Side-chain swaps in a minibinder designed against the sulfur carrier protein ThiS

Target, ThiS: MRLMVNGEEKTLQDVRTVADLLAQFDLPPQRVAVELNQNLVRRANFEQQALSEGDQLEIVTFVGGG

Starting binder, 88 residues: SAAEALRRLRIKLNLTVFFVEQFREERNTDEGLYQDVMARLRSLRRRLAGMAGAPADLLEDARRQIDTAEATARALRAHNAEMQRMLQ

Modelled complex:
């Protein structure tokens, strides 16, 4: 599947949802904010939000250390 | 270009604001995440101040958004800490 992530094309395998994408980048859901095709995605919906070929994502990470 | 740089900055700012709003829904009291949010907002403010070619009204609008996001994050941090002390 080819996606645009933060303006860069990525070719990824076995990615069905936003949660799958974050797991492949080793990004904890609690530390990220996601926009999919100009729509904000709530963290609670990461596991249900499907991805399609050519989707555009903007991801911002917050590296906290409690 | 300055216009493109401002567009990318506004995307990151919108995501930062959205992340802050989820603090309230999740009753987040993680000080590290709060400090990361504040550091992100400071970084965006610095980048905004360095944009010489963007229209002044758009720069001012973005600065006001940053100010609002900082105030919101600070208020939510204080509220969540007070609720945690009172409840569990």
């Amino acid at each position: 599947m080819r996606l645009m992530v933060n303006g860069e094309e990525k070719t990824l395998q076995d990615v069905r949802t936003v949660a799958d994408l974050l797991a492949q980048f080793d990004l904890p859901p609690q530390r990220v904010a996601v926009e999919l095709n100009q729509n904000l995605v709530r963290r609670a919906n990461f596991e249900q939000q499907a991805l399609s070929e050519g989707d555009q994502l903007e991801i911002v990470t917050f590296v906290g250390g409690g | 270009s300055a216009a493109e740089a401002l567009r990318r900055l506004r995307i990151k700012l919108n995501l930062t604001v959205f992340f802050v709003e989820q603090f309230r829904e999740e009753r987040n009291t993680d000080e590290g995440l709060y400090q990361d949010v504040m550091a992100r907002l400071r970084s965006l403010r610095r980048r905004l101040a360095g944009m010489a070619g963007a229209p002044a009204d758009l720069l001012e609008d973005a600065r006001r958004q940053i100010d609002t996001a900082e105030a919101t994050a600070r208020a939510l941090r204080a509220h969540n800490a007070e609720m945690q002390r009172m409840l569990q």

The site on ThiS centred on a hydrophobic surface formed by Val32, Ala33, Val34 and Val60 in the strands and Leu40, Val41 and Phe62 in the loops. Around it lay the acidic Glu35 and Glu58 and the basic Arg31, Arg42 and Arg43. The binder met this site with its first two helices.

All structures, and all judgements of whether binding rose, fell or held, were computed rather than measured. Each mutant carried several swaps in the binder and was compared with the parent sequence, meaning the best design up to that point.

1. The mutant combining lysine 12 to isoleucine with glutamate 25 to aspartate had a predicted affinity similar to that of the parent sequence. Both helix 1 positions kept their partners: Ile12 lay against target Val60, and Asp25 held the salt bridge to target Arg42. Binder Asp36 also gained a salt bridge to target Arg31. A nonpolar side chain could apparently stand in for the lysine's carbon stem, but neither swap was retained.

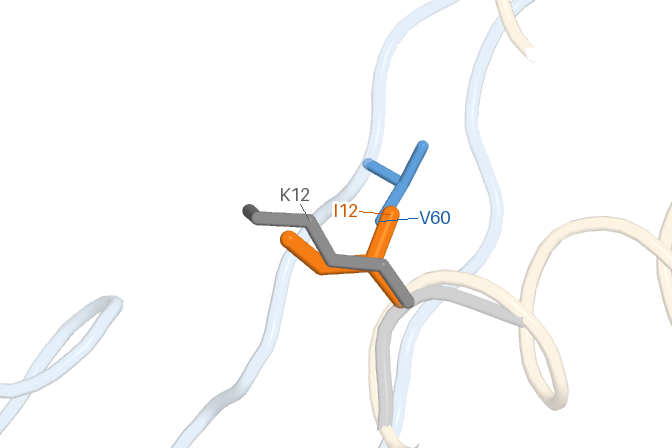
Lysine 12 to isoleucine beside target Val60, with the old side chain in gray, the new one in orange and the target in blue. In every panel, a dashed line is a polar contact in that particular model; some don't hold up in repeat predictions, and the text doesn't count them.

2. Modelled with ThiS, the mutant carrying arginine 8 to lysine, isoleucine 11 to threonine and valine 37 to serine appeared to be a weaker binder. Lys8 lost the salt bridge to target Glu58 despite keeping the charge, perhaps for lack of arginine's reach, while Thr11 still met that glutamate. Ser37 in helix 2 only grazed target Phe62, and binder Lys12 lost contact with target Val60. The cost could not be assigned to one swap.

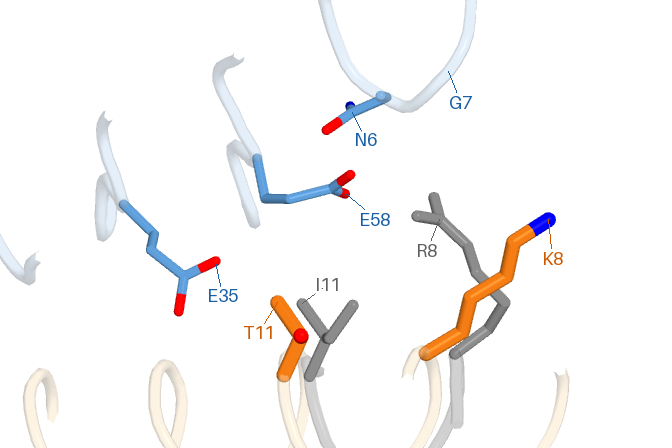
Isoleucine 11 to threonine and arginine 8 to lysine, with target Asn6, Gly7, Glu35 and Glu58.

3. Introduced into the parent sequence, phenylalanine 19 to threonine and leucine 33 to arginine were predicted to impair binding severely. Phe19 had covered target Gln30 through Ala33 and, like Leu33, had rested against target Phe62. The mutant could not be placed reliably on ThiS, so its contacts were unknown. Removing a large ring and adding a positive charge probably both suited this largely nonpolar patch poorly.

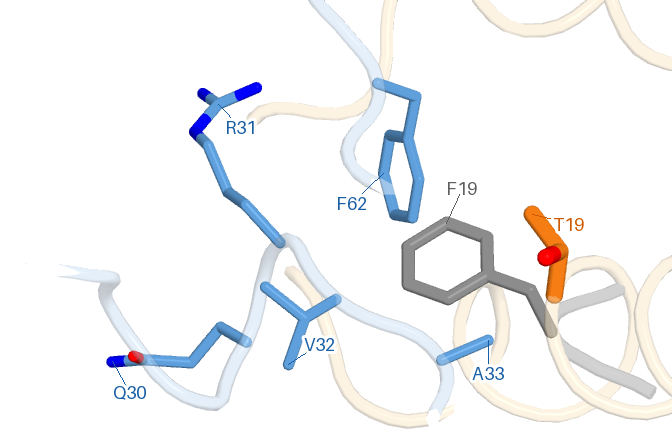
Phenylalanine 19 to threonine, with target Gln30, Arg31, Val32, Ala33 and Phe62.

4. For lysine 12 to glutamine with leucine 15 to tyrosine, the computed result was a large loss of binding relative to the parent sequence. Leu15 had sat on the target strands among Ala33, Val34, Glu35, Glu58 and Val60, the last shared with binder Lys12. No dependable binding mode emerged for the mutant. Tyrosine may have been too bulky for so central a position, although the glutamine could also have contributed.

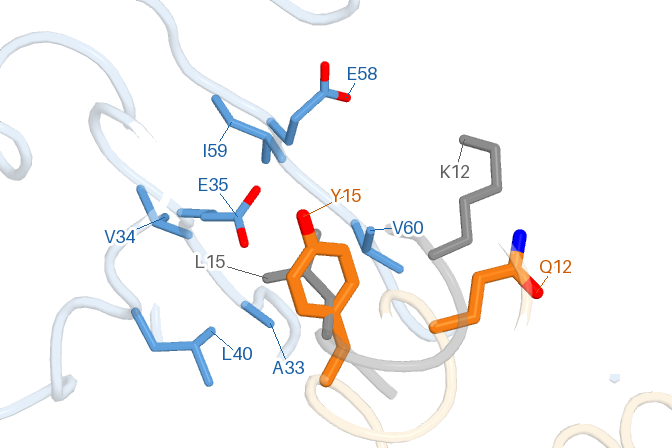
Leucine 15 to tyrosine and lysine 12 to glutamine, with target residues including Ala33, Val34, Glu35, Glu58 and Val60.

5. With asparagine 14 to arginine, glutamine 22 to glutamate and arginine 40 to threonine, the binder's predicted hold on ThiS was much stronger. Asn14 had lacked a consistent partner, whereas Arg14 formed a salt bridge with target Glu35. Glu22 kept the hydrogen bond to the backbone of target Arg43 and added a salt bridge to its side chain. Thr40 stayed against target Phe62 but gave up a hydrogen bond to the backbone of target Thr61, and binder Asp36 paired with target Arg31. Better charge matching was the likely benefit, though no swap was isolated. This mutant became the parent sequence.

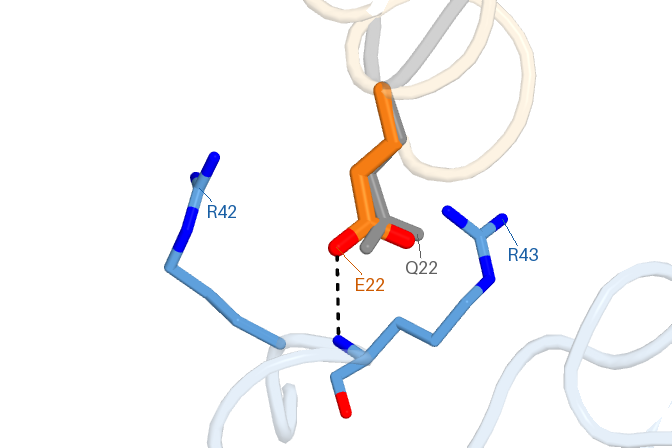
Glutamine 22 to glutamate, with target Arg42 and Arg43.

6. The binder was altered by lysine 12 to histidine, glutamate 26 to isoleucine and aspartate 36 to glutamate, and its modelled grip loosened. His12 still met target Val60, but uncharged Ile26 lost the salt bridge to target Arg43. Glu36 lay against target Phe62 and Gly64 without the aspartate's salt bridge to target Arg31 or its hydrogen bond to the Gly64 backbone. These lost polar contacts plausibly explained the decline.

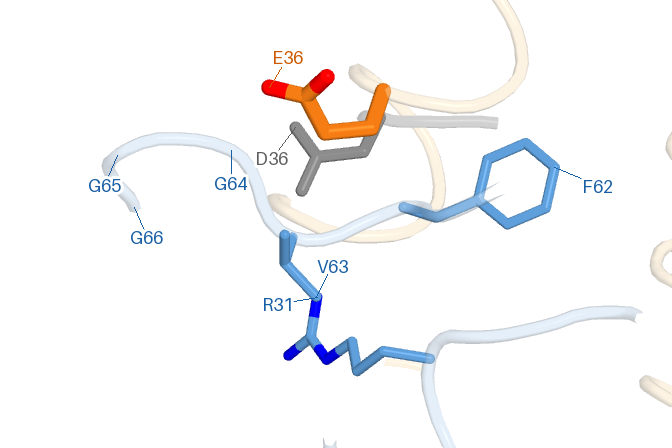
Aspartate 36 to glutamate, with target Arg31 and Phe62 through Gly66.

7. The mutant with arginine 8 to tyrosine and lysine 12 to methionine had a far lower predicted affinity than the parent sequence. Met12 preserved the contact with target Val60, whereas neutral Tyr8 merely brushed target Glu58. The missing salt bridge was the likelier cause, in agreement with mutant 2.

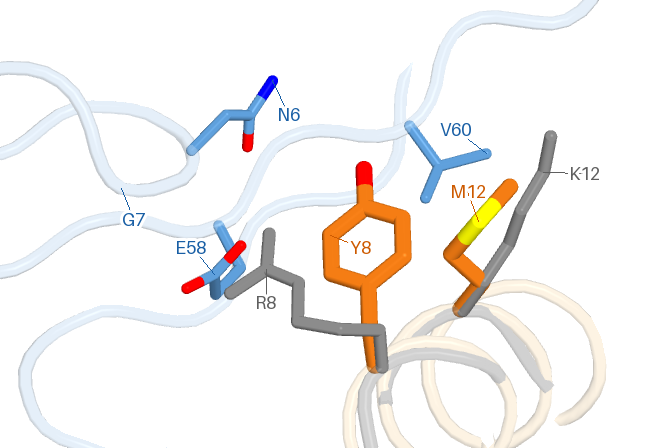
Lysine 12 to methionine and arginine 8 to tyrosine, with target Asn6, Gly7, Glu58 and Val60.

8. In the modelled complex, phenylalanine 19 to valine with glutamate 26 to tryptophan gave a seemingly weaker binder. Val19 reached target Phe62 but no longer Gln30 through Ala33, and Trp26 found nothing to replace the salt bridge to target Arg43. Binder Phe18 lost target Val41, and binder Glu22 lost its hydrogen bond to the Arg43 backbone. A contact gained between binder Leu33 and target Phe62 evidently did not make up for the missing ring and charge.

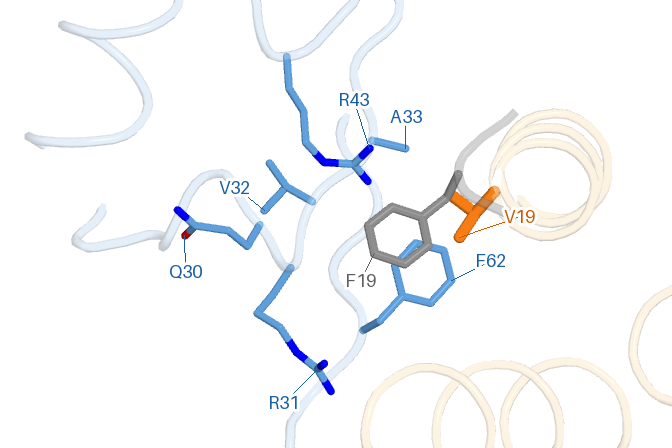
Phenylalanine 19 to valine, with target Gln30 through Ala33, Arg43 and Phe62.

9. Placed in the parent sequence, arginine 14 to serine and glutamine 65 to leucine impaired predicted binding. The short, neutral Ser14 lost the salt bridge to target Glu35, while position 65 in helix 3 made no lasting contact in either form. This suggested that Arg14 had contributed to the gain in mutant 5, although an indirect effect of Leu65 was not excluded.

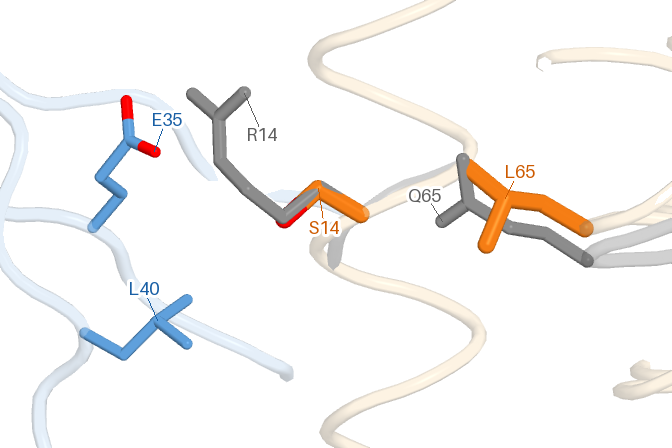
Arginine 14 to serine and glutamine 65 to leucine, with target Glu35 and Leu40.

10. Binding was computed for arginine 24 to isoleucine with glutamate 70 to aspartate, and the result was approximate parity with the parent sequence. Neither position, in helix 1 and helix 3 respectively, engaged ThiS before or after, which probably explained the tolerance. The swaps were not carried forward.

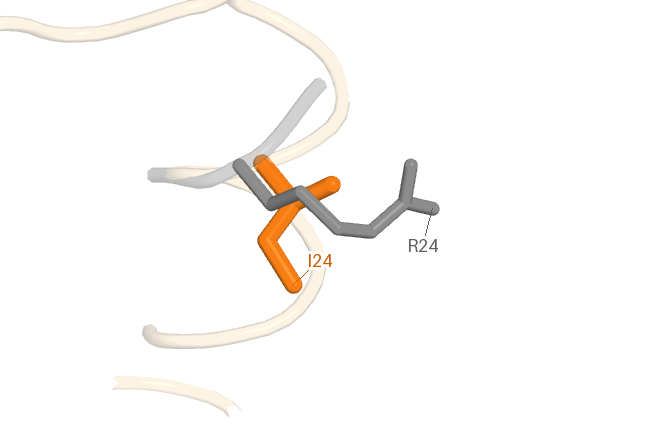
Arginine 24 to isoleucine, with no target residue near enough to be drawn.

11. In the mutant with phenylalanine 18 to leucine and glutamate 26 to phenylalanine, the predicted hold on ThiS was much weaker. Phe18 had spanned target Leu40, Val41 and Arg42, but the smaller Leu18 reached only Leu40. Phe26 lay against target Arg43 with no charge to pair with it. Binder Leu15 also lost target Val34, and binder Glu22 lost its backbone hydrogen bond to Arg43, suggesting that helix 1 was less well seated.

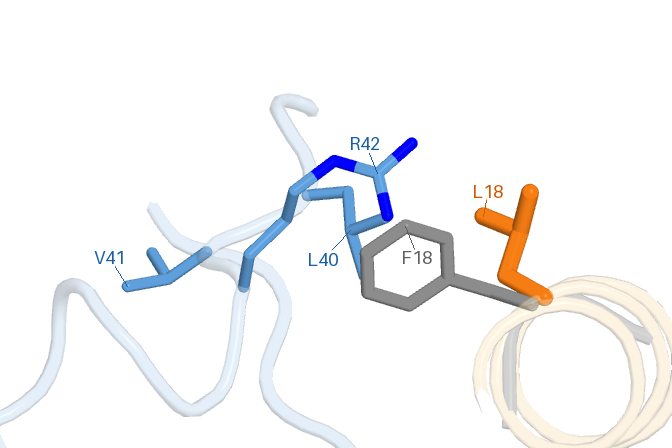
Phenylalanine 18 to leucine, with target Leu40, Val41 and Arg42.

12. The binder received arginine 8 to tyrosine and phenylalanine 18 to leucine, which greatly loosened its predicted grip. The original residues had held target Glu58 and the target's Leu40 to Arg42 loop, respectively. The mutant's placement was too uncertain for new contacts to be read. Each swap had already appeared in a much poorer mutant, and together they probably weakened separate anchors along helix 1.

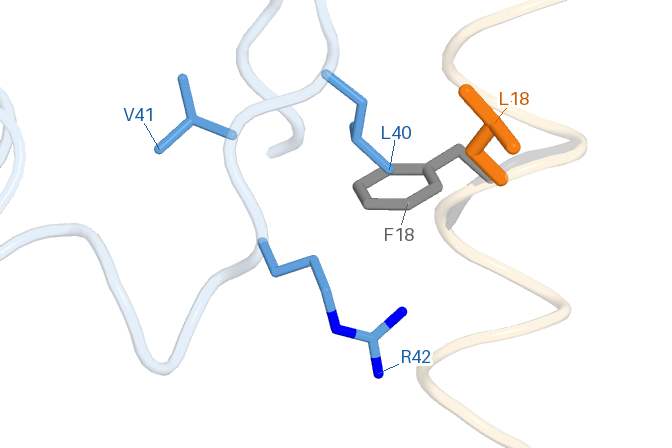
Phenylalanine 18 to leucine beside the target loop residues Leu40, Val41 and Arg42.

13. The mutant with leucine 15 to arginine, phenylalanine 18 to tryptophan and aspartate 36 to lysine had a far lower computed affinity than the parent sequence. No trustworthy complex was obtained, but each swap offered a possible cause. Arg15 put a charge where leucine had covered the target strands, Trp18 enlarged the ring facing target Leu40 to Arg42, and Lys36 reversed a charge that had paired with target Arg31.

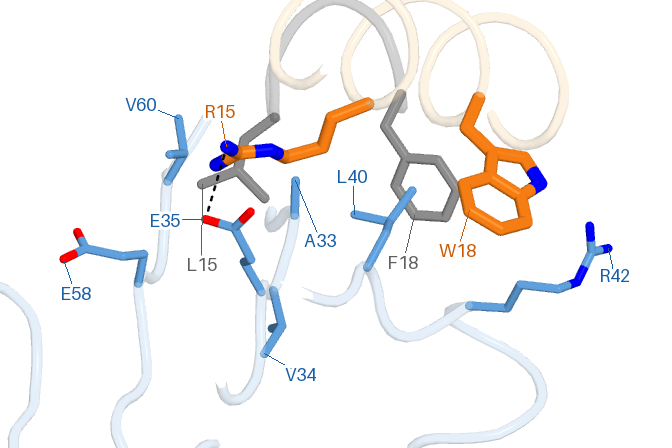
Leucine 15 to arginine and phenylalanine 18 to tryptophan, with target Ala33 through Glu35, Leu40, Arg42, Glu58 and Val60.

14. Modelled on the target, the mutant with glutamate 26 to aspartate and isoleucine 66 to alanine seemed a weaker binder. The contacts did not explain this: Asp26 kept the salt bridge to target Arg43, and binder Arg8 gained contact with target Asn6, including a backbone hydrogen bond. Position 66 lay outside the interface, so a less favorable bridge geometry or poorer packing within the binder remained conjectures.

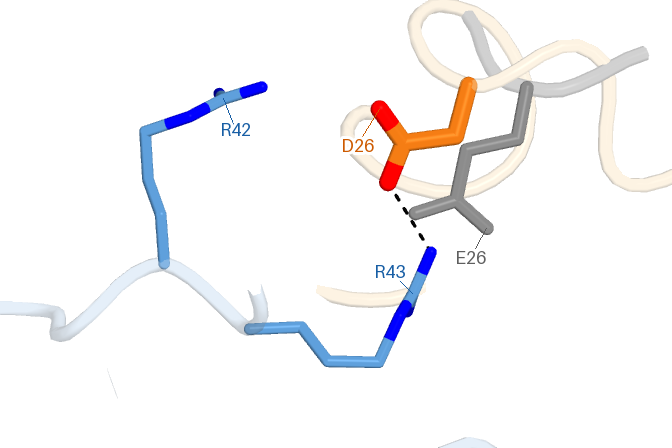
Glutamate 26 to aspartate, with target Arg42 and Arg43.

15. Swapped into the parent sequence, isoleucine 11 to glutamate, phenylalanine 18 to methionine and phenylalanine 19 to asparagine sharply reduced predicted binding. The mutant's position on ThiS could not be established. It lacked both rings that had covered the target around Leu40 and Phe62, and it placed an acid where Ile11 had met target Glu58. Lost nonpolar contact and charge repulsion were both plausible causes.

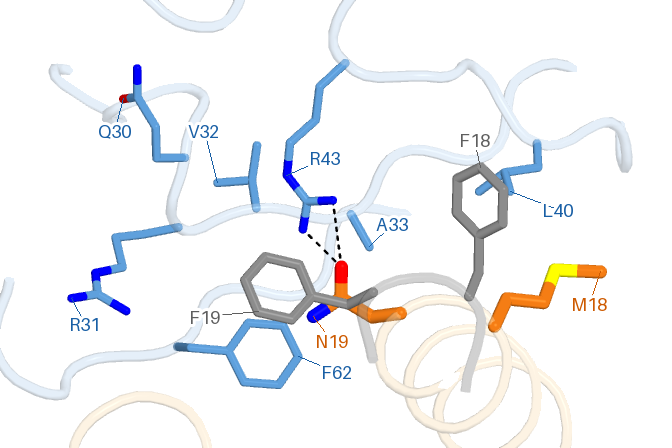
Phenylalanine 19 to asparagine and phenylalanine 18 to methionine, with target Gln30 through Ala33, Leu40, Arg43 and Phe62.

16. For glutamate 21 to serine with valine 37 to isoleucine, the predicted result was a gain in binding over the parent sequence. The contacts offered no clear reason. Position 21 had no regular target partner in either form, and Ile37, although larger, made only marginal contact with target Phe62, against which Val37 had rested. The benefit may have arisen within the binder. Both swaps were carried into the new parent sequence.

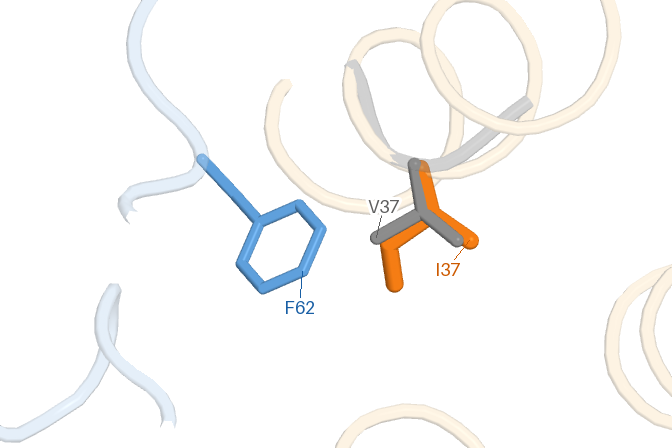
Valine 37 to isoleucine, with target Phe62.

17. With glutamate 26 to aspartate and glutamine 35 to arginine, the binder's modelled hold was much weaker. Asp26 scarcely reached target Arg43 and lost the salt bridge, possibly because it was one carbon shorter. Arg35, at a previously unengaged helix 2 position, only skimmed target Gly65. Binder Leu15 lost contact with target Leu40, while binder Arg8 gained contact with target Asn6.

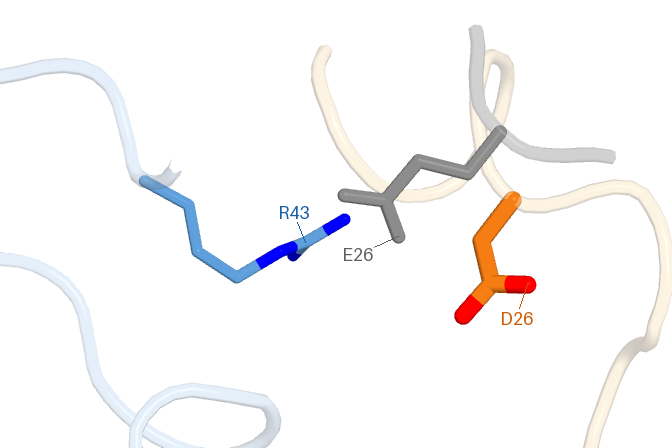
Glutamate 26 to aspartate, with target Arg43.

18. The binder was altered by glutamate 26 to aspartate, arginine 63 to glutamate and alanine 73 to threonine, and its predicted grip loosened greatly. Asp26 retained the salt bridge to target Arg43, and neither helix 3 position engaged ThiS, so the contacts left the loss unexplained. Every mutant containing Asp26 fared worse than its parent sequence, which suggested a preference for glutamate, but each also carried other swaps.

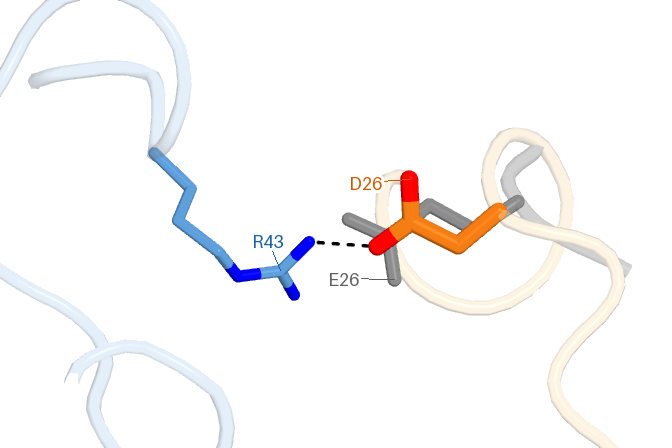
Glutamate 26 to aspartate beside target Arg43.

The best design was mutant 16, which was predicted to bind far better than the starting binder and had a confidently modelled interface. It carried asparagine 14 to arginine, glutamate 21 to serine, glutamine 22 to glutamate, valine 37 to isoleucine and arginine 40 to threonine.

Final binder: SAAEALRRLRIKLRLTVFFVSEFREERNTDEGLYQDIMATLRSLRRRLAGMAGAPADLLEDARRQIDTAEATARALRAHNAEMQRMLQ

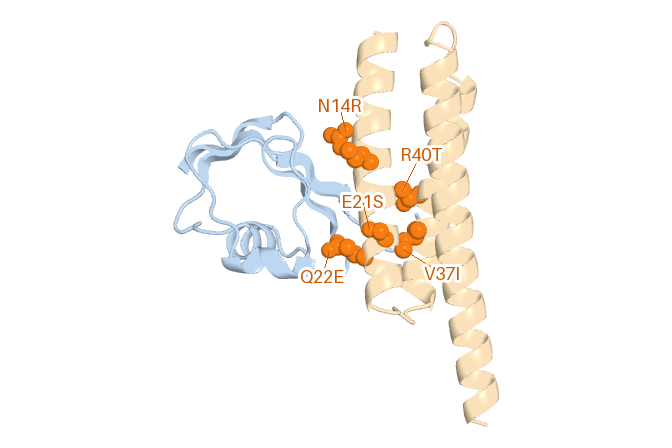
The whole final complex, with ThiS in pale blue, the binder in pale orange and the side chains that differ from the start as orange spheres.

Overall, the predictions favored a hydrophobic centre on binder helix 1: leucine at 15 on the target strands, phenylalanine at 18 against target Leu40 to Arg42, and phenylalanine at 19 across target Gln30 to Ala33 and Phe62. Binder Ile11, Thr16 and Thr40 extended the packing. Binder position 12 appeared more permissive, since lysine, isoleucine, histidine and methionine all reached target Val60.

Around that centre, the predictions favored charges opposite to the target's. Binder arginines at 8 and 14 paired with target Glu58 and Glu35, glutamates at 22 and 26 with target Arg43, either acid at 25 with target Arg42, and aspartates at 30 and 36 with target Arg31. Binder Ser21 and Ile37 were favored as a pair, for no evident interfacial reason.

The predictions argued against smaller side chains at binder positions 18 and 19, bulky or charged ones at 15, and removal of the charges at 8, 14 and 26. Even lysine at 8, aspartate at 26 and glutamate at 36 appeared only in poorer mutants, suggesting that length and shape mattered as well as charge. Because no swap was tested alone, each of these preferences remained an inference from combined changes.